A nanobody against an AraC family transcriptional regulator from Bradyrhizobium

The starting design was a nanobody (VHH) that rested all three of its CDR loops against a patch of helices and loops on an AraC family transcriptional regulator from Bradyrhizobium.

Target sequence: MSRMSRIFSMETGLILKAWRQRARIAFAIDQLSVGRSISRVAADVGFSSVAAFSFAFRQLMKIPPTAFLHYLPKRVVSSVGECDSTP

Starting nanobody: QVQLQESGGGLVQAGGSLRLSCAASGRISDLAALGWYRQAPGKERELVATILPLGYTNYADSVRGRFTIARDNAKNTVYLQMNSLNPEDTAVYYCNAVRADEETDELYHYWGQGTQVTVSS

Here is the predicted structure of the unmutated complex.
Amino acid sequence: MSRMSRIFSMETGLILKAWRQRARIAFAIDQLSVGRSISRVAADVGFSSVAAFSFAFRQLMKIPPTAFLHYLPKRVVSSVGECDSTP
Amino acid sequence: QVQLQESGGGLVQAGGSLRLSCAASGRISDLAALGWYRQAPGKERELVATILPLGYTNYADSVRGRFTIARDNAKNTVYLQMNSLNPEDTAVYYCNAVRADEETDELYHYWGQGTQVTVSS
Repeated sequence: MSRMSRIFSMETGLILKAWRQRARIAFAIDQLSVGRSISRVAADVGFSSVAAFSFAFRQLMKIPPTAFLHYLPKRVVSSVGECDSTP
Repeated sequence: QVQLQESGGGLVQAGGSLRLSCAASGRISDLAALGWYRQAPGKERELVATILPLGYTNYADSVRGRFTIARDNAKNTVYLQMNSLNPEDTAVYYCNAVRADEETDELYHYWGQGTQVTVSS
């Protein structure tokens, strides 16, 4: 049993996990950009909690999701069907 | 602390181009947002462009399609490419950086001293 084969498999698994996290956060940003709430987005992209989502988001974006919302373009929203919960 | 130094301003004819640079004293990959603001005489400072991690950008409507913000993390520099300039773009341009406090998530803003851009007709 090759020691190099085990090390390569572990490193590949870590790279794939990191890539999946980036993809989840990129998808989350797309959803936030169209006006979905942080809690809805966290659930939709598969985080077990808003806290877990916020931690992952901050690791990549260097700010929490609430602060990121201030950098999104304002939109004219004539019919957003979702109610945001207030904190 | 982050210190920011702008350069590349000057006098340019309408229709011309300029590229502004902003050098940072720390690693910009650790920053939450980088941007350019401008202030014309007698007016309030206004957003021009921002760039966030993963390449997310936002532009003021008045510059969209003419200006491009970019970052180079290796050089700790953010750029503003300004094309098709008109006299209404005349202002002092300020570099801005934002860092979130690691413990409180409080946002800290840092500003450069500004660089003058003058567009003549």

Residues are numbered sequentially along each chain, not by an antibody scheme. In the binder's CDR2, Leu52 lay against target Met61, Phe68 and Tyr71, flanked by Thr50 on Tyr71, Pro53 and Leu54 on Met61, and Tyr56 on Ile29. In CDR1, Ala32 met target Lys62 and Ile63, and Ala33 met Tyr71. CDR3 held target Arg58 through a salt bridge from Asp105 and hydrogen bonds from the backbone of Ala100 and Asp101, while Leu107 touched target Ala67.

All structures and effects on binding described here were computed, not measured. Each variant was made from, and compared with, the best design so far, called the incumbent.

The first variant combined L31W and A32W in CDR1, and the modelled interaction became far weaker. Binder Leu31 had only grazed target Lys62, whereas Ala32 had sat directly against Lys62 and Ile63. No reliable pose emerged with the tryptophans. Their indole rings may have been too bulky for this spot, although neither could be blamed individually.

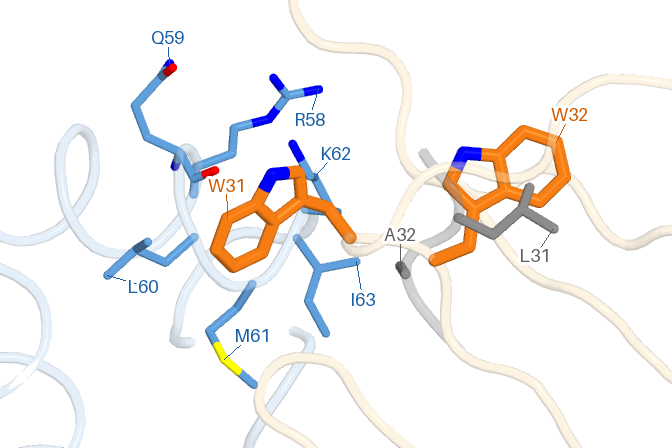
L31W and A32W laid onto the earlier design's pose, with old side chains in gray, new ones in orange and target residues Arg58 to Ile63 in blue. In every panel, a dashed line is a polar contact in that particular model; some don't hold up in repeat predictions, and the text doesn't count them.

D105Q in CDR3 left the modelled interaction essentially unchanged. Binder Asp105 had formed a salt bridge with target Arg58 and touched Pro64; the neutral glutamine lay along Arg58 and hydrogen-bonded to it. The backbone bonds from binder Ala100 and Asp101 also disappeared, suggesting that this polar arrangement was replaceable. The starting design remained the incumbent.

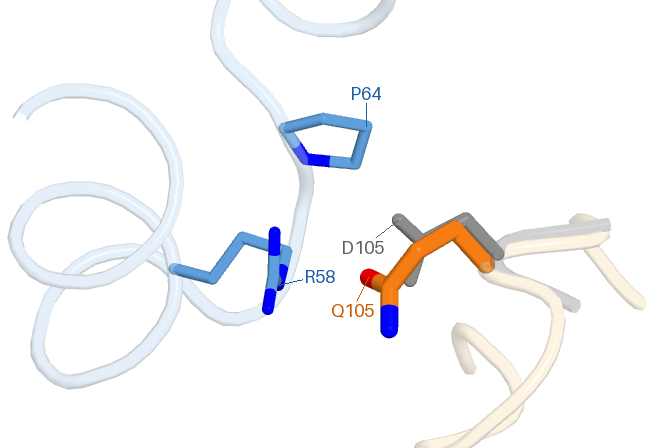
D105Q beside target Arg58 and Pro64.

With S29A and V98K, the modelled interaction grew weaker. Binder position 29, in CDR1, skimmed target Lys62 both before and after. Lys98 made fuller contact with target Tyr71 than valine had, but elsewhere in CDR3, Ala100 lost its backbone bond to target Arg58 and Leu107 left target Ala67. The long, charged side chain may have disturbed the loop, though its effect was not isolated.

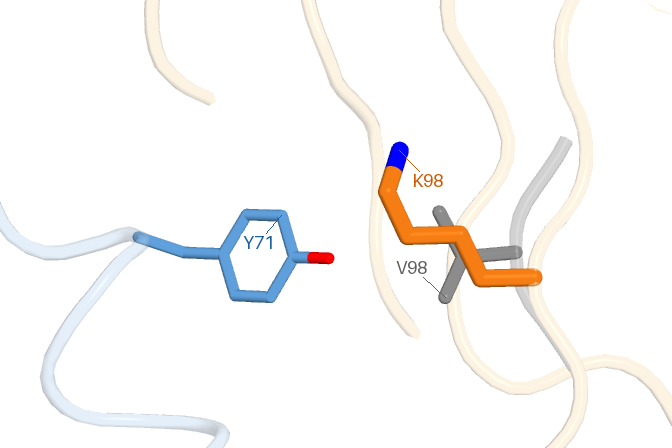
V98K beside target Tyr71.

The CDR3 pair A100Q and E102Q weakened the modelled interaction. Binder Ala100 had rested on target Ile63 and bonded to Arg58 through its backbone, whereas glutamine only brushed that region. Position 102 gave up its marginal contact with Arg58, binder Asp101 lost its backbone bond, and Asp105 left target Pro64. Together the substitutions seemed to loosen CDR3 without adding anything in return.

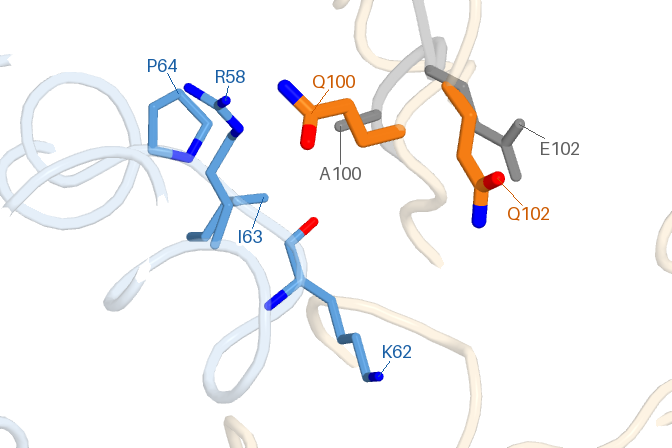
A100Q and E102Q with target Arg58, Lys62, Ile63 and Pro64.

When L52F was combined with D105Q, the modelled interaction became stronger. Binder Phe52 kept the leucine's contacts with target Met61, Phe68 and Tyr71 and also reached Ile63. Gln105 again hydrogen-bonded to target Arg58 while the nearby backbone bonds were lost. Binder Leu54 gained target Arg22, and Ala33 left Tyr71. Since D105Q alone had been neutral, the gain probably came from the phenyl ring filling this hydrophobic site more completely. Both substitutions were carried forward.

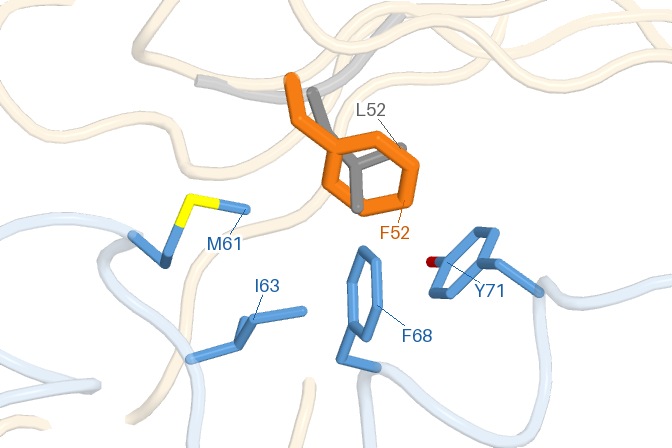
L52F among target Met61, Ile63, Phe68 and Tyr71.

F52V with L54Q made the modelled interaction far weaker. In the incumbent, Phe52 occupied the hydrophobic site and Leu54 lay against target Arg22 and Met61. The variant could not be placed with confidence. Shortening one side chain and making the other polar plausibly removed too much nonpolar surface from CDR2.

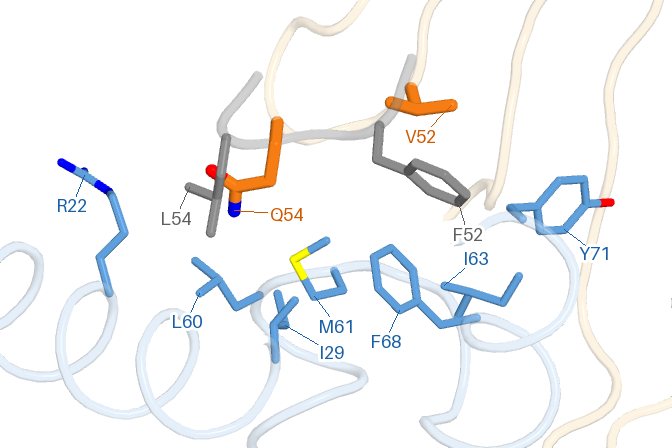
F52V and L54Q with target residues including Arg22, Met61, Ile63, Phe68 and Tyr71.

The single substitution H109L in CDR3 produced a much weaker modelled interaction. Binder His109 had made only glancing contact with target Tyr71, and the leucine variant had no dependable pose. So slight a contact did not explain so large a loss.

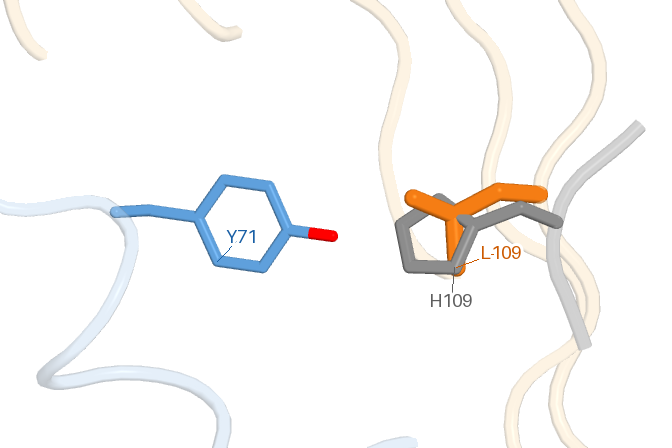
H109L beside target Tyr71.

A32M, made alone, greatly weakened the modelled interaction. Methionine kept the alanine's contacts with target Lys62 and Ile63 and extended to Tyr71, while binder Leu54 picked up target Ile25. However, binder Phe52 and Ala100 both lost Ile63, and Thr50 lost Tyr71. The larger side chain appeared to gain its contacts by displacing its neighbours, a reading consistent with the earlier tryptophan variant.

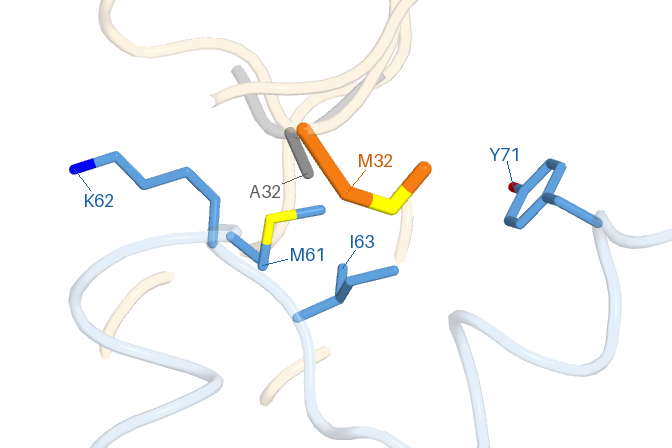
A32M with target Met61, Lys62, Ile63 and Tyr71.

The variant carrying V98Y had a far weaker modelled interaction. Binder Val98 had sat just within reach of target Tyr71, and with tyrosine no trustworthy pose was found. Taken with the earlier lysine variant, this suggested that the base of CDR3 had little room for a larger side chain at this position.

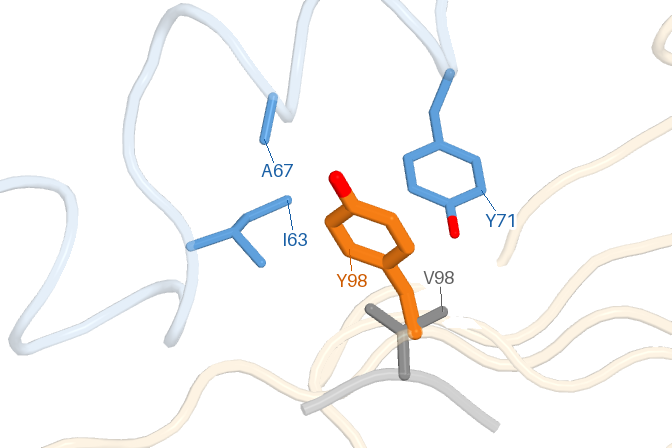
V98Y with target Ile63, Ala67 and Tyr71.

H109D strengthened the modelled interaction. Where histidine had hardly touched target Tyr71, aspartate lay against it and formed a hydrogen bond. A carboxylate is a good acceptor for a tyrosine hydroxyl, something leucine could not have offered. Binder Thr50 also exchanged its packing on Tyr71 for a hydrogen bond to that residue's backbone, and framework Leu47 met target Leu72 and Pro73, while Ala32 drew away from target Lys62 and Ile63. The interface seemed to settle toward Tyr71 and the loop beyond it, and this variant became the incumbent.

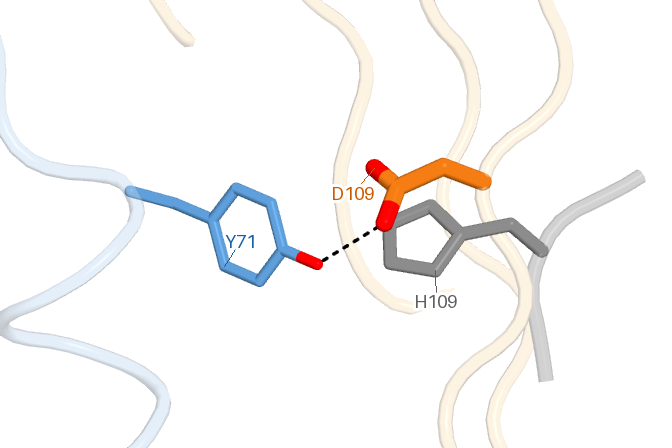
H109D beside target Tyr71.

P53I and N58Y, introduced together in CDR2, gave a stronger modelled interaction. Binder Ile53 touched target Met61 and Lys62, as proline had. Binder Asn58 had hydrogen-bonded to target Ser33 and lain against Leu72 and Pro73; tyrosine gave up the bond but covered those residues and Phe68 as well. Binder Leu54 moved from target Arg22 to Met61, and Tyr56 left target Ala26. Wider coverage of hydrophobic surface was a plausible cause, though the share of each substitution was unknown. Both were retained.

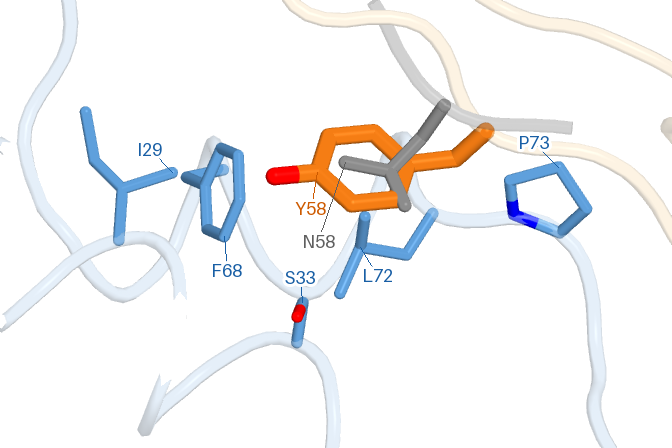
N58Y with target Ile29, Ser33, Phe68, Leu72 and Pro73.

Pairing F52V with A100W left the modelled interaction far weaker. Binder Val52 kept target Met61 and Phe68 but no longer reached Ile63, Tyr71 or Leu72. Trp100 spread over target Ile63, Pro64 and Ala67, replacing an alanine that by now made little contact. The pose shifted, bringing binder Leu54 and Tyr56 to target Ala26 and taking Leu47 off target Tyr71, Leu72 and Pro73. The new contacts apparently could not make up for those lost around the central site.

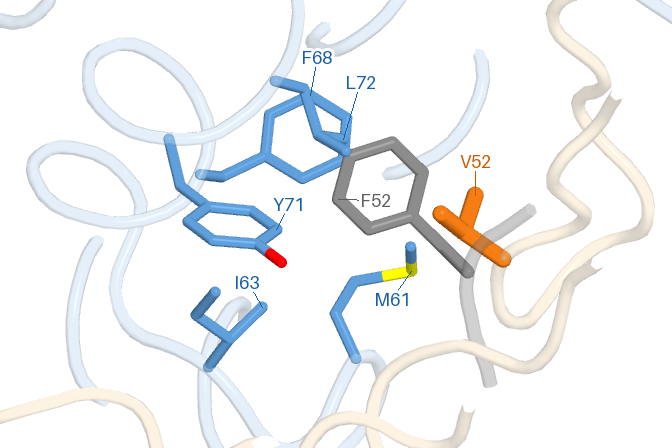
F52V among target Met61, Ile63, Phe68, Tyr71 and Leu72.

After L54P, the modelled interaction was weaker. Proline touched target Leu60 and Met61 just as leucine had, so the contacts gave no explanation. It may have covered them less fully or constrained the CDR2 backbone unfavourably.

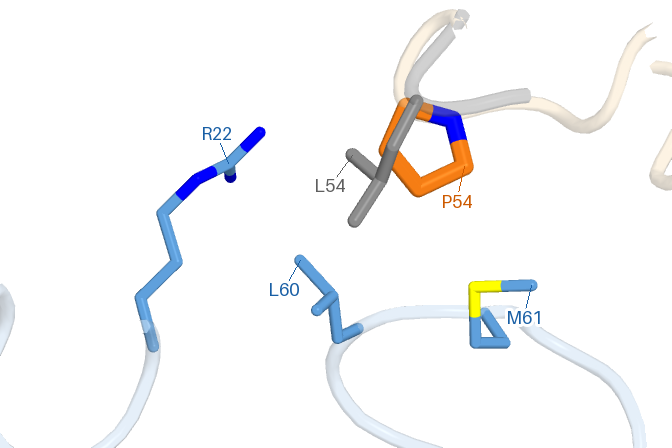
L54P with target Arg22, Leu60 and Met61.

D101Q and L107M together made no appreciable difference to the modelled interaction. Binder position 101 had no persistent target contact as either residue. Met107 preserved the leucine's contact with target Ile63 and added Ala67, but this exchange of similar hydrophobic side chains brought no evident benefit, and the incumbent stood.

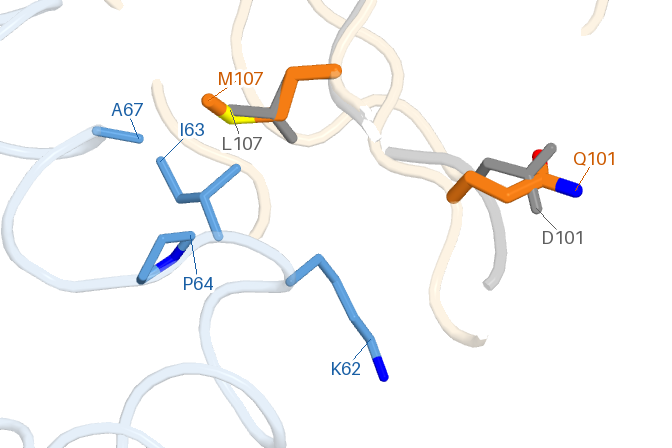
L107M and D101Q with target Lys62, Ile63, Pro64 and Ala67.

Combining A32V with D109P sharply weakened the modelled interaction. Binder Val32 pressed against target Lys62 and Ile63, which the incumbent's alanine only brushed. Pro109, lacking the carboxylate, lost both the hydrogen bond and the packing with target Tyr71. Either substitution could have been responsible, since aspartate had helped at position 109 and larger side chains had fared poorly at position 32.

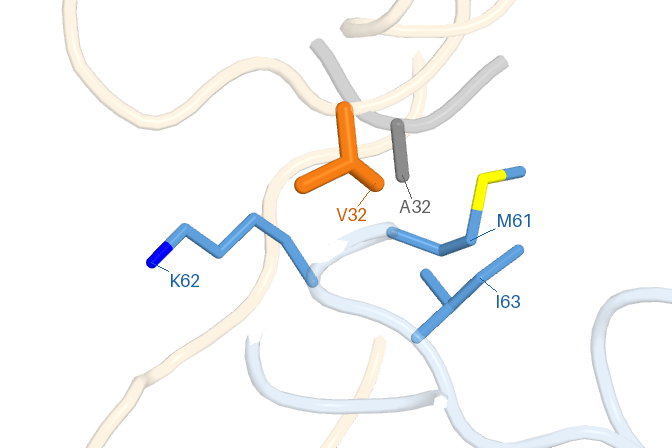
A32V with target Met61, Lys62 and Ile63.

With Y56F, the modelled interaction held about level. Binder Tyr56 had touched target Ile29 and Met61, and phenylalanine touched Ile29 and Ala26. The ring stayed on Ile29 in both cases, suggesting that the hydroxyl contributed little. Tyrosine was kept.

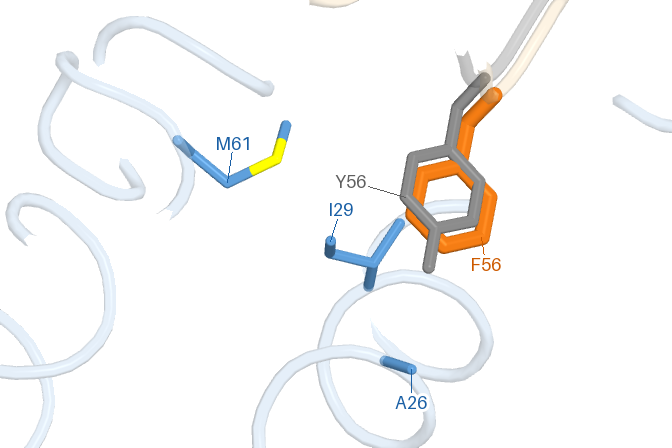
Y56F with target Ala26, Ile29 and Met61.

F52W and D109V were made together, and the modelled interaction became much weaker. Binder Phe52 had sat among target Met61, Ile63, Phe68, Tyr71 and Leu72, with Asp109 bonded to Tyr71. The variant's placement was too uncertain to assign new contacts. Tryptophan may have overfilled the hydrophobic site, and a valine side chain could not supply the hydrogen bond, but the two effects were not separated.

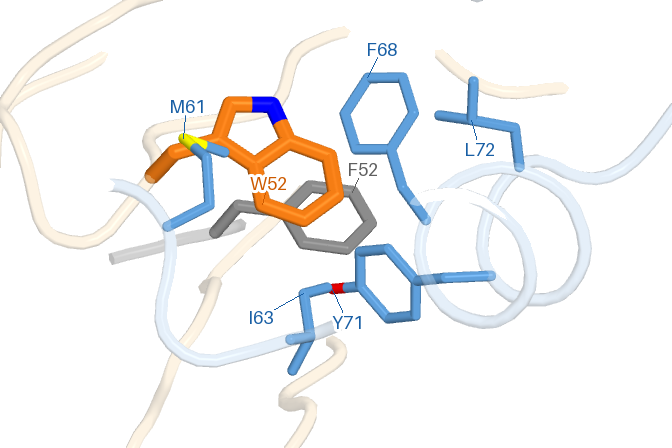
F52W among target Met61, Ile63, Phe68, Tyr71 and Leu72.

F52M on its own weakened the modelled interaction. Methionine stayed in contact with target Met61, Phe68 and Tyr71 but gave up Ile63 and Leu72, leaving the same partners as the original leucine. A flexible chain seemed to fill this site less completely than the broad phenyl ring.

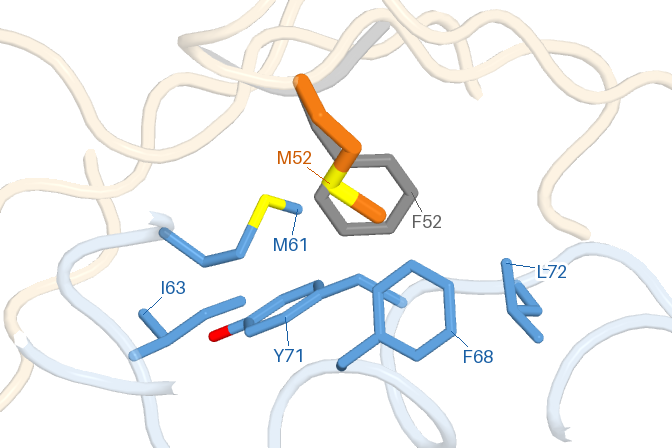
F52M among target Met61, Ile63, Phe68, Tyr71 and Leu72.

The best design overall carried L52F, P53I, N58Y, D105Q and H109D. Its modelled interaction was far stronger than that of the starting design, and its interface was predicted with confidence.

Final nanobody: QVQLQESGGGLVQAGGSLRLSCAASGRISDLAALGWYRQAPGKERELVATIFILGYTYYADSVRGRFTIARDNAKNTVYLQMNSLNPEDTAVYYCNAVRADEETQELYDYWGQGTQVTVSS

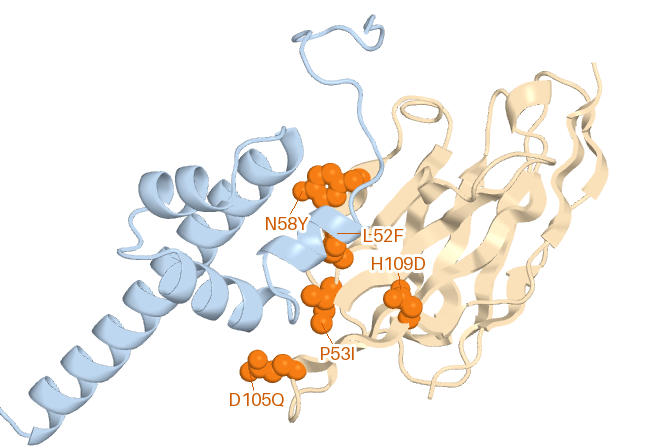
The whole final complex, with the target in pale blue, the binder in pale orange and the side chains that differ from the start as orange spheres.

Against this target, the predictions favoured a largely hydrophobic CDR2 centred on phenylalanine at position 52, set among target Met61, Ile63, Phe68, Tyr71 and Leu72. Around it, binder Ile53 and Leu54 covered target Leu60 to Lys62, either tyrosine or phenylalanine at 56 served against target Ile29, and Tyr58 spanned target Ser33, Phe68, Leu72 and Pro73. They also favoured enclosing target Tyr71, with hydrogen bonds from binder Asp109 and Thr50 and nonpolar contact from Leu47 and Val98. At the margins, binder Leu107 met target Ile63, framework Asp61 engaged target Arg75 and Val76, and the salt bridge to target Arg58 appeared dispensable.

The predictions disfavoured replacing Phe52 with a smaller or more flexible side chain, putting proline at 54, and placing nonpolar residues at 109. Tryptophan at 52, glutamine at 54 and larger residues at 100 also appeared only in variants with weaker modelled interactions, though always beside another substitution. Binder positions 32 and 98 did best as alanine and valine: larger side chains there sometimes added contacts, but every variant carrying one had a weaker modelled interaction.